Q: The target is a STAS-like domain-containing protein from Gammaproteobacteria: MDNCLISLPNEFQTLATRKTGNSARQKLLEHLSHSNKVTLDFGDSTISPSFADELIGILAKDMGFDNFKQQVRMINVSASSQAIIKHVLTQRLYSHVA

The starting nanobody, numbered sequentially like the target, is: EVQLVESGGGLVQAGDSLRLSCTASGRILGPAPVAWFRQAPGKEREFVSVIRWGDGSTDYADSVRGRFSISADSAKNTVYLQMNSLKPEDTAVYYCAVDLVDVFGQAGQPSAYQHWGQGTQVTVSS

All structures and outcomes here are predicted, and none rests on a measurement.

The first variant changes the binder's isoleucine 28 to valine and leucine 29 to aspartate in CDR1, and valine 101 to glutamine in CDR3. Ile28 grazes target Tyr94, Leu29 packs against it with a backbone hydrogen bond, and Val101 meets target Lys86 and Leu89. True or false: predicted binding is weaker than for the parent, the best design so far.

A: True, much weaker. No reliable pose emerges, perhaps because polar groups replace hydrophobic contacts.

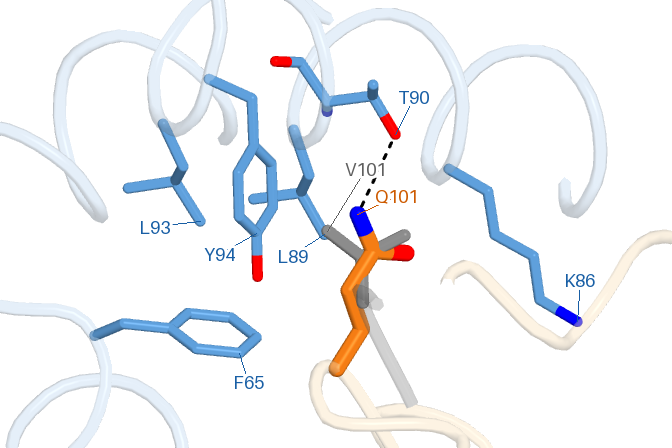
Valine 101 to glutamine near target Lys86 and Leu89, with old side chain gray, new orange and target blue. Each close-up shows one of several predicted models, with close polar atoms joined by dashes; some don't hold up in repeat predictions, and the text doesn't count them.

Q: Take leucine 29 to glycine, at that Tyr94 contact, with glutamine 109 to lysine, at a CDR3 position lacking steady contact. Is the modelled complex more or less stable?

A: About equally stable, so the parent stays. Neither new residue holds the target, suggesting Leu29's contact is dispensable in this parent.

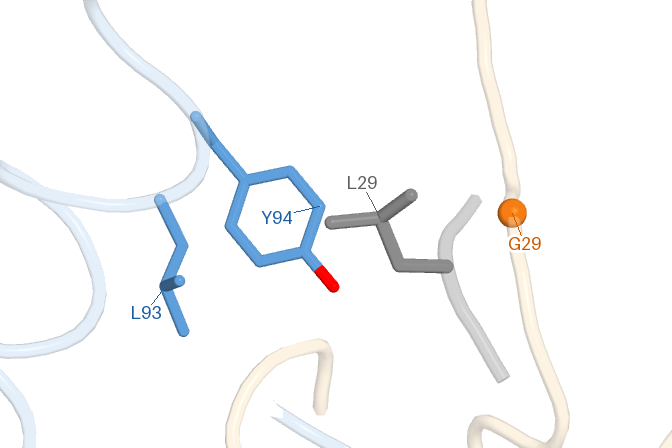
Leucine 29 to glycine beside target Leu93 and Tyr94.

Q: CDR1's Arg27 brushes target Tyr94, while CDR3's Phe104 lies against target Met74, Val77, Gln82, Ile85 and Lys86. Is the binder improved by arginine 27 to valine and phenylalanine 104 to glycine?

A: It appears not; predicted binding worsens greatly, with no dependable pose. Removing the ring probably empties a largely hydrophobic pocket.

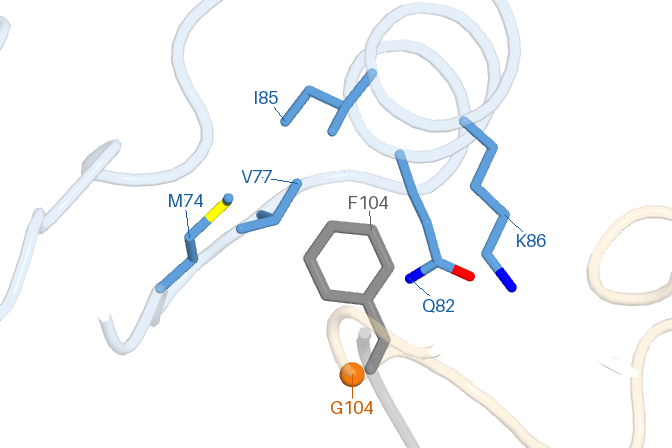
Phenylalanine 104 to glycine near target Met74, Val77 and Ile85.

Q: CDR3's Asp99 forms a salt bridge with target Lys86, beside Phe104's pocket. If I introduce aspartate 99 to glutamate and phenylalanine 104 to tryptophan, does predicted binding go down?

A: Yes, sharply, and the pose is uncertain. Both keep their chemistry but grow, so either may no longer fit.

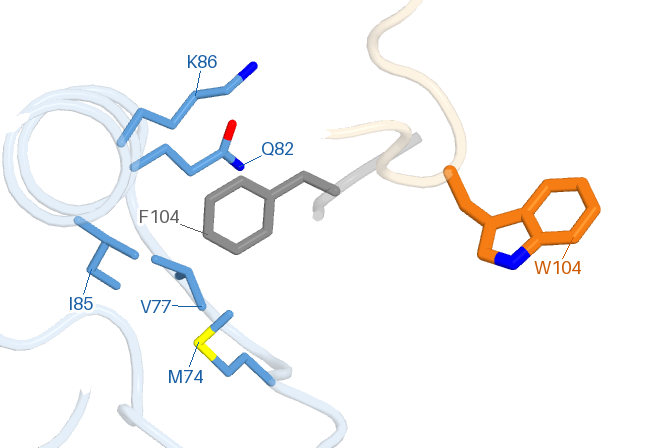
Phenylalanine 104 to tryptophan, overlaid on the parent's pose near target Met74 and Ile85.

Q: Ala32 and Pro33 in CDR1 and Gly56 in CDR2 have no steady contacts. Would alanine 32 to glycine, proline 33 to valine and glycine 56 to arginine make a stronger or weaker candidate?

A: Much stronger, by prediction, and this becomes the parent. Of the new residues, only Gly32 even grazes the target, at Tyr94. Elsewhere, Arg27 gains target Val97 and Pro31 gains Phe65; Val101 trades Lys86 for Leu93, and Val103 loses Met74. CDR1 may settle differently, but no single substitution can be credited.

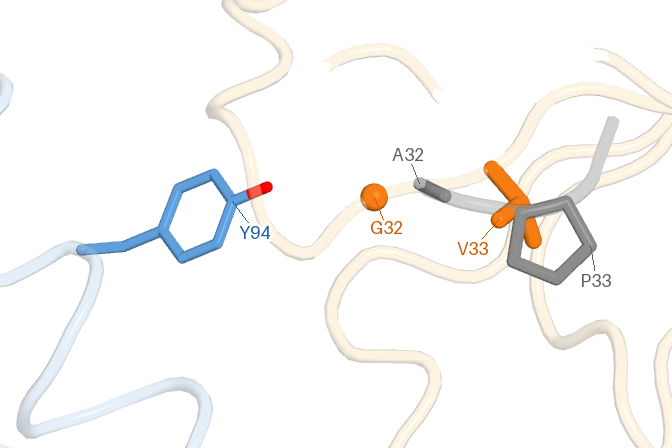
Alanine 32 to glycine and proline 33 to valine, with target Tyr94.

Q: Consider arginine 27 to valine, phenylalanine 104 to tyrosine and glycine 105 to tryptophan. The old residues touch target Val97, fill the pocket and skim target Lys69, respectively. Is my colleague right to expect poorer binding?

A: Yes, far poorer in the prediction. Tyr104 misses Val77 and Ile85, and Trp105 finds no steady partner. Val27 reaches Tyr94, but Leu29 loses it. The pocket may tolerate a hydroxyl poorly.

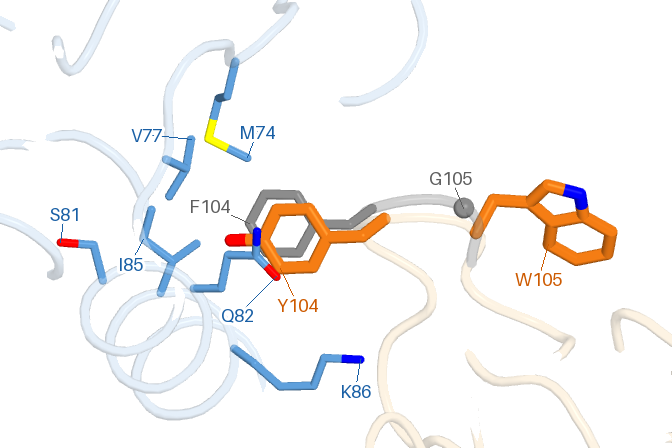
Phenylalanine 104 to tyrosine and glycine 105 to tryptophan near target Met74, Gln82 and Lys86.

Q: Leu29 touches target Tyr94 and Val97, Pro31 touches Phe65 and Leu93, and CDR3's Leu100 touches Thr90 and Tyr94. True or false: leucine 29 to phenylalanine, proline 31 to serine and leucine 100 to asparagine weaken predicted binding.

A: True, greatly. Phe29 shifts to Leu93, Ser31 moves to Lys69, and Asn100 only hydrogen-bonds to Tyr94. The polar contacts apparently cannot replace the lost packing.

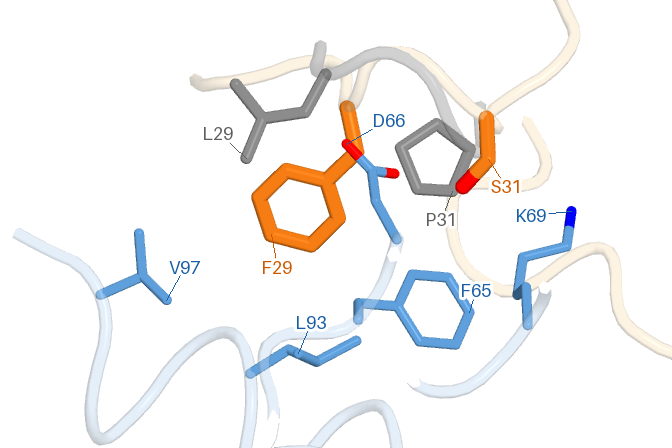
Leucine 29 to phenylalanine and proline 31 to serine, with the parent overlaid on the variant's pose near target Lys69 and Leu93.

Q: Combine leucine 29 to phenylalanine and proline 31 to glycine, at those same contacts, with alanine 112 to glycine in CDR3, whose backbone bonds to target Lys86. Is the modelled complex more or less stable?

A: Far less stable. Gly112 keeps its bond and Phe29 holds Leu93 and Tyr94, but Gly31 hardly reaches Phe65, and Val101 loses Leu93 and Tyr94. Proline's packing and rigidity may both matter.

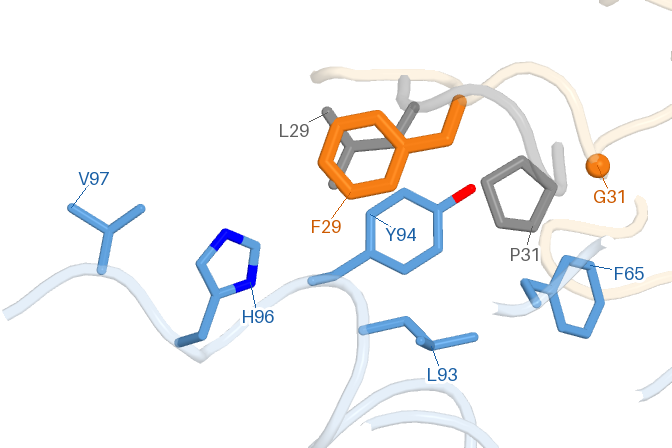
Leucine 29 to phenylalanine and proline 31 to glycine near target Phe65, Leu93 and Tyr94.

Q: At those CDR1 contacts and the pocket, do leucine 29 to valine, proline 31 to asparagine and phenylalanine 104 to tyrosine improve the binder?

A: It appears not; predicted binding is far worse, without a trustworthy pose. Added polarity at two hydrophobic contacts is a plausible cause.

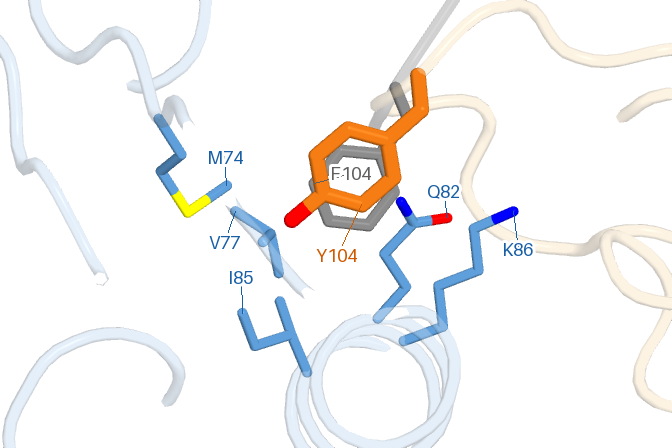
Phenylalanine 104 to tyrosine near target Val77 and Ile85.

Q: Val101 now sits among target Phe65, Leu89, Thr90, Leu93 and Tyr94, near Pro31's contacts, while CDR3's Gln106 grazes target Gln82. With proline 31 to valine, valine 101 to isoleucine and glutamine 106 to leucine, does predicted binding go down?

A: Yes, steeply. Val31 and Leu106 lack steady contacts, Ile101 exchanges Thr90 and Leu93 for Lys86, and Arg27 and Leu29 lose Val97 and Tyr94. Shape seems to matter beyond hydrophobicity.

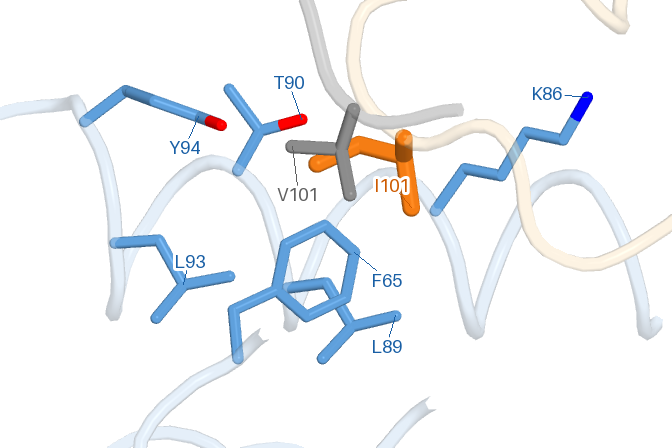
Valine 101 to isoleucine near target Phe65, Leu89 and Tyr94.

Q: The backbone of CDR3's Asp102 bonds to target Lys69. Would aspartate 102 to serine, with proline 31 to arginine at target Phe65 and phenylalanine 104 to leucine in the pocket, be stronger or weaker?

A: Much weaker, by prediction, with no settled pose. Arginine may suit the hydrophobic patch poorly, and leucine may underfill the pocket.

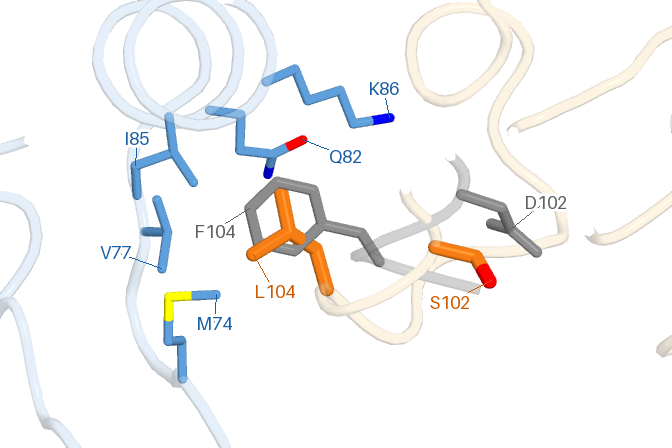
Phenylalanine 104 to leucine and aspartate 102 to serine, with target Met74 and Ile85.

Q: CDR3's Val103 touches target Phe65, Lys86 and Leu89 and bonds to Lys69 through its backbone; Gly105 skims Lys69. My colleague expects poorer binding from valine 103 to isoleucine and glycine 105 to serine. Is that so?

A: No, predicted binding is stronger, and this becomes the parent. Ile103 adds packing against Phe68, Lys69 and Met74, and Ser105 hydrogen-bonds to Lys69. Fuller packing, the new bond or both could explain it.

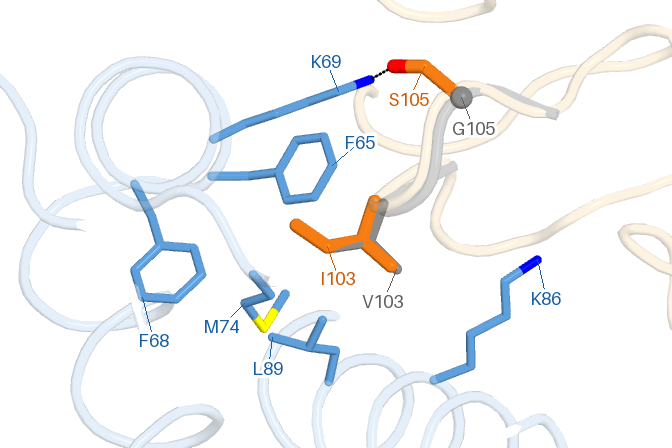
Valine 103 to isoleucine and glycine 105 to serine near target Phe68, Lys69 and Met74.

Q: True or false: at those neighboring packed sites, isoleucine 103 to arginine and phenylalanine 104 to serine weaken predicted binding.

A: True, severely, leaving no credible pose. A charge and a small polar group probably cannot replace two hydrophobic anchors.

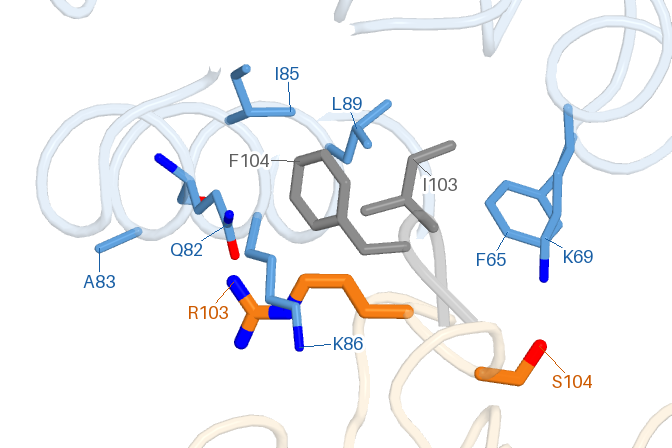
Isoleucine 103 to arginine and phenylalanine 104 to serine, overlaid on the parent's pose near target Phe65, Ile85 and Leu89.

Q: CDR2's Arg52 has no steady contact, Leu100 rests on target Thr90 and Tyr94, and Ile103 spans target Phe65 to Leu89. Do arginine 52 to tyrosine, leucine 100 to serine and isoleucine 103 to tyrosine make the modelled complex more or less stable?

A: Far less stable. Tyr52 finds no partner and Ser100 loses Thr90. Tyr103 bonds to target Val72's backbone but loses Lys86, and Ser105's bond disappears. The ring may displace the loop.

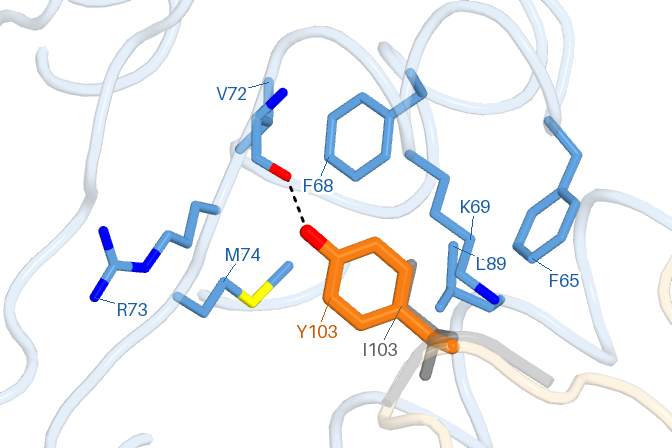
Isoleucine 103 to tyrosine near target Phe65, Lys69 and Val72.

Q: Is the binder improved by arginine 52 to lysine at that free position, leucine 100 to isoleucine at target Thr90 and Tyr94, and serine 105 to alanine at target Lys69?

A: It appears not; predicted binding falls a long way. Ile100 keeps its backbone bond to Tyr94 but stops packing there. Ala105 loses its bond, and Lys52 approaches Lys69, where like charges probably repel.

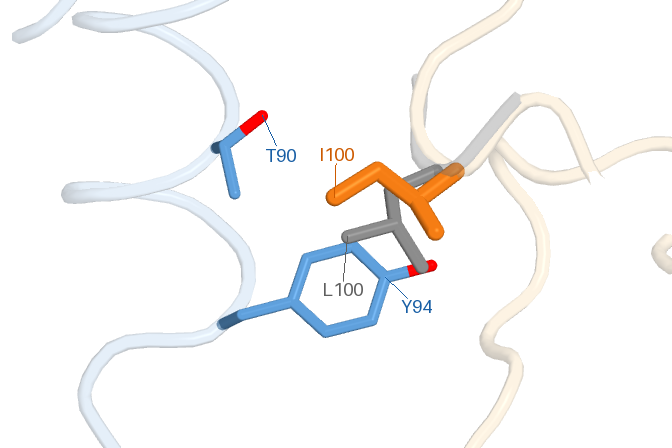
Leucine 100 to isoleucine beside target Thr90 and Tyr94.

Q: Asp99 pairs with target Lys86, while Leu100 and Val101 cover the helix around target Thr90. With aspartate 99 to asparagine, leucine 100 to arginine and valine 101 to alanine, does predicted binding go down?

A: Yes, heavily, with no reliable pose. Losing the charge pair and hydrophobic cover together is the likely reason.

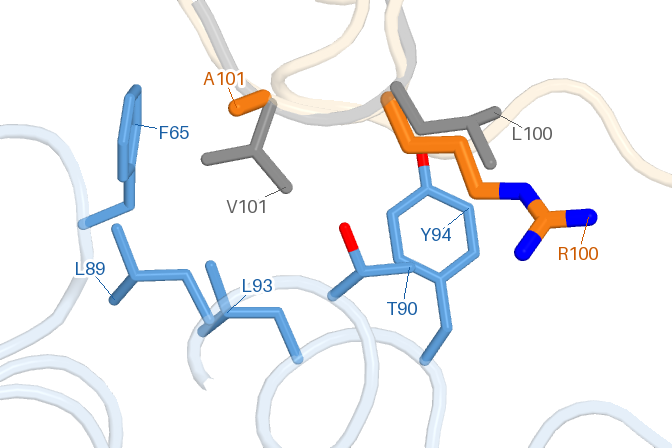
Valine 101 to alanine and leucine 100 to arginine, overlaid on the parent's pose near target Leu89, Thr90 and Tyr94.

Q: Asp102 now forms a salt bridge with target Lys69, which Ser105 also holds, and Phe104 fills its pocket. Would aspartate 102 to leucine, phenylalanine 104 to leucine and serine 105 to tyrosine be stronger or weaker?

A: Much weaker, by prediction, and the pose is unresolved. Lys69 presumably loses its side-chain partners while the pocket loses its ring.

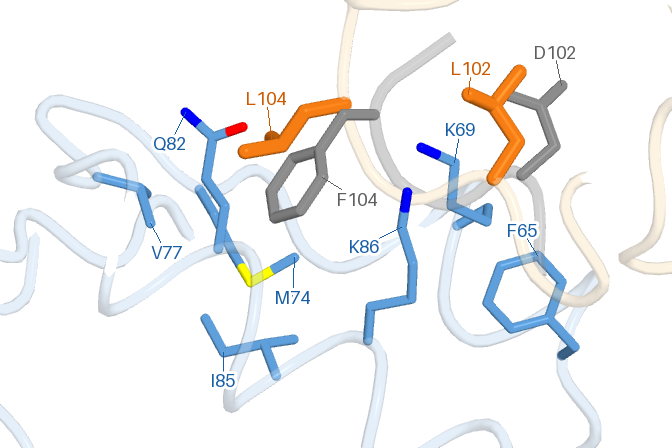
Phenylalanine 104 to leucine and aspartate 102 to leucine near target Lys69, Met74 and Ile85.

Q: Take phenylalanine 104 to leucine in the pocket, arginine 52 to glutamate off the interface, and glutamine 114 to arginine, where CDR3 grazes target Lys86. Is my colleague right to expect poorer binding?

A: Yes, far poorer as modelled. Leu104 retains only Met74 and Gln82, Ser105's bond goes, and neither new charge finds a partner. An underfilled pocket is plausible, though not isolated.

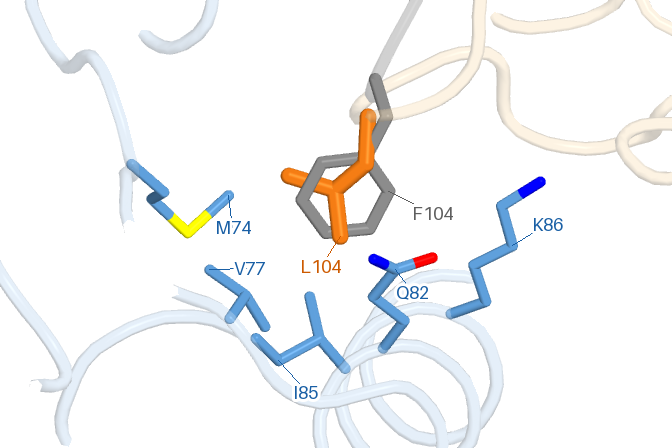
Phenylalanine 104 to leucine near target Met74 and Gln82.

Q: Asp99 and Asp102 pair with target Lys86 and Lys69. True or false: aspartate 99 to valine and aspartate 102 to tyrosine weaken predicted binding.

A: True, greatly. Both salt bridges vanish, although Tyr102 keeps the backbone bond. Pro31 loses Leu93, and Ile103 loses Phe68 and Lys86. The acids may help seat the loop.

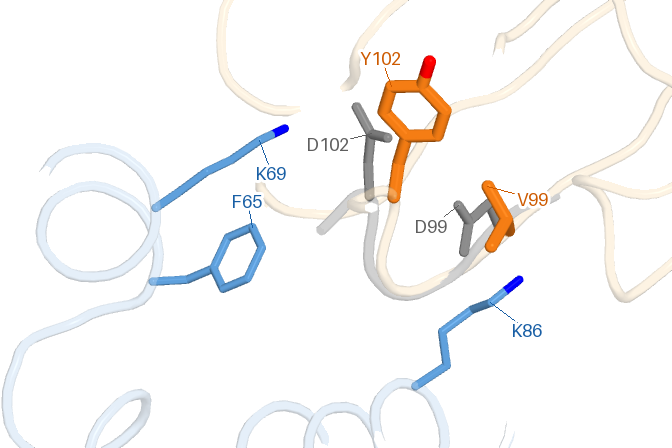
Aspartate 102 to tyrosine and aspartate 99 to valine near target Lys69 and Lys86.

Q: Which design is best overall?

A: The one carrying Gly32, Val33, Arg56, Ile103 and Ser105, predicted to bind far better than the start: EVQLVESGGGLVQAGDSLRLSCTASGRILGPGVVAWFRQAPGKEREFVSVIRWGDRSTDYADSVRGRFSISADSAKNTVYLQMNSLKPEDTAVYYCAVDLVDIFSQAGQPSAYQHWGQGTQVTVSS

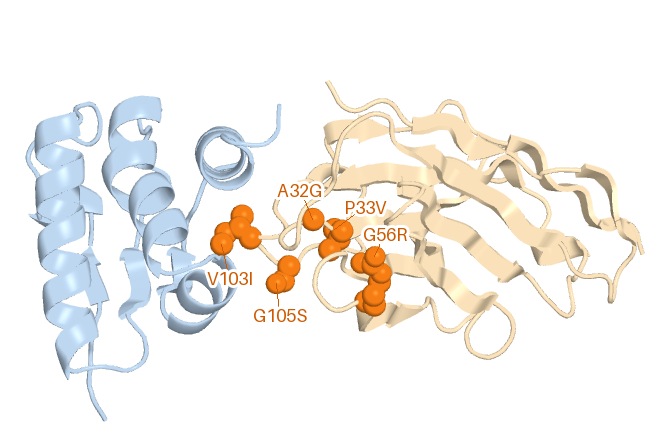
The final complex, with target pale blue, binder pale orange and changed side chains as orange spheres.

Q: What does this target want from a binder?

A: The predictions favor closely fitted hydrophobic side chains in CDR3: Leu100 on target Thr90 and Tyr94, Val101 and Ile103 around Phe65 and Leu89, and Phe104 in the pocket of Met74, Val77 and Ile85. They favor acids at 99 and 102 facing target Lys86 and Lys69, with a small hydrogen-bonding residue at 105. In CDR1, Pro31 covers target Phe65 and Leu93, while Arg27 and Leu29 reach the edge at Tyr94 and Val97.

They disfavor replacing Phe104 or Pro31, putting polar or oversized groups into the packed sites, and removing the acids. Because substitutions come in groups, each single-position preference remains an inference.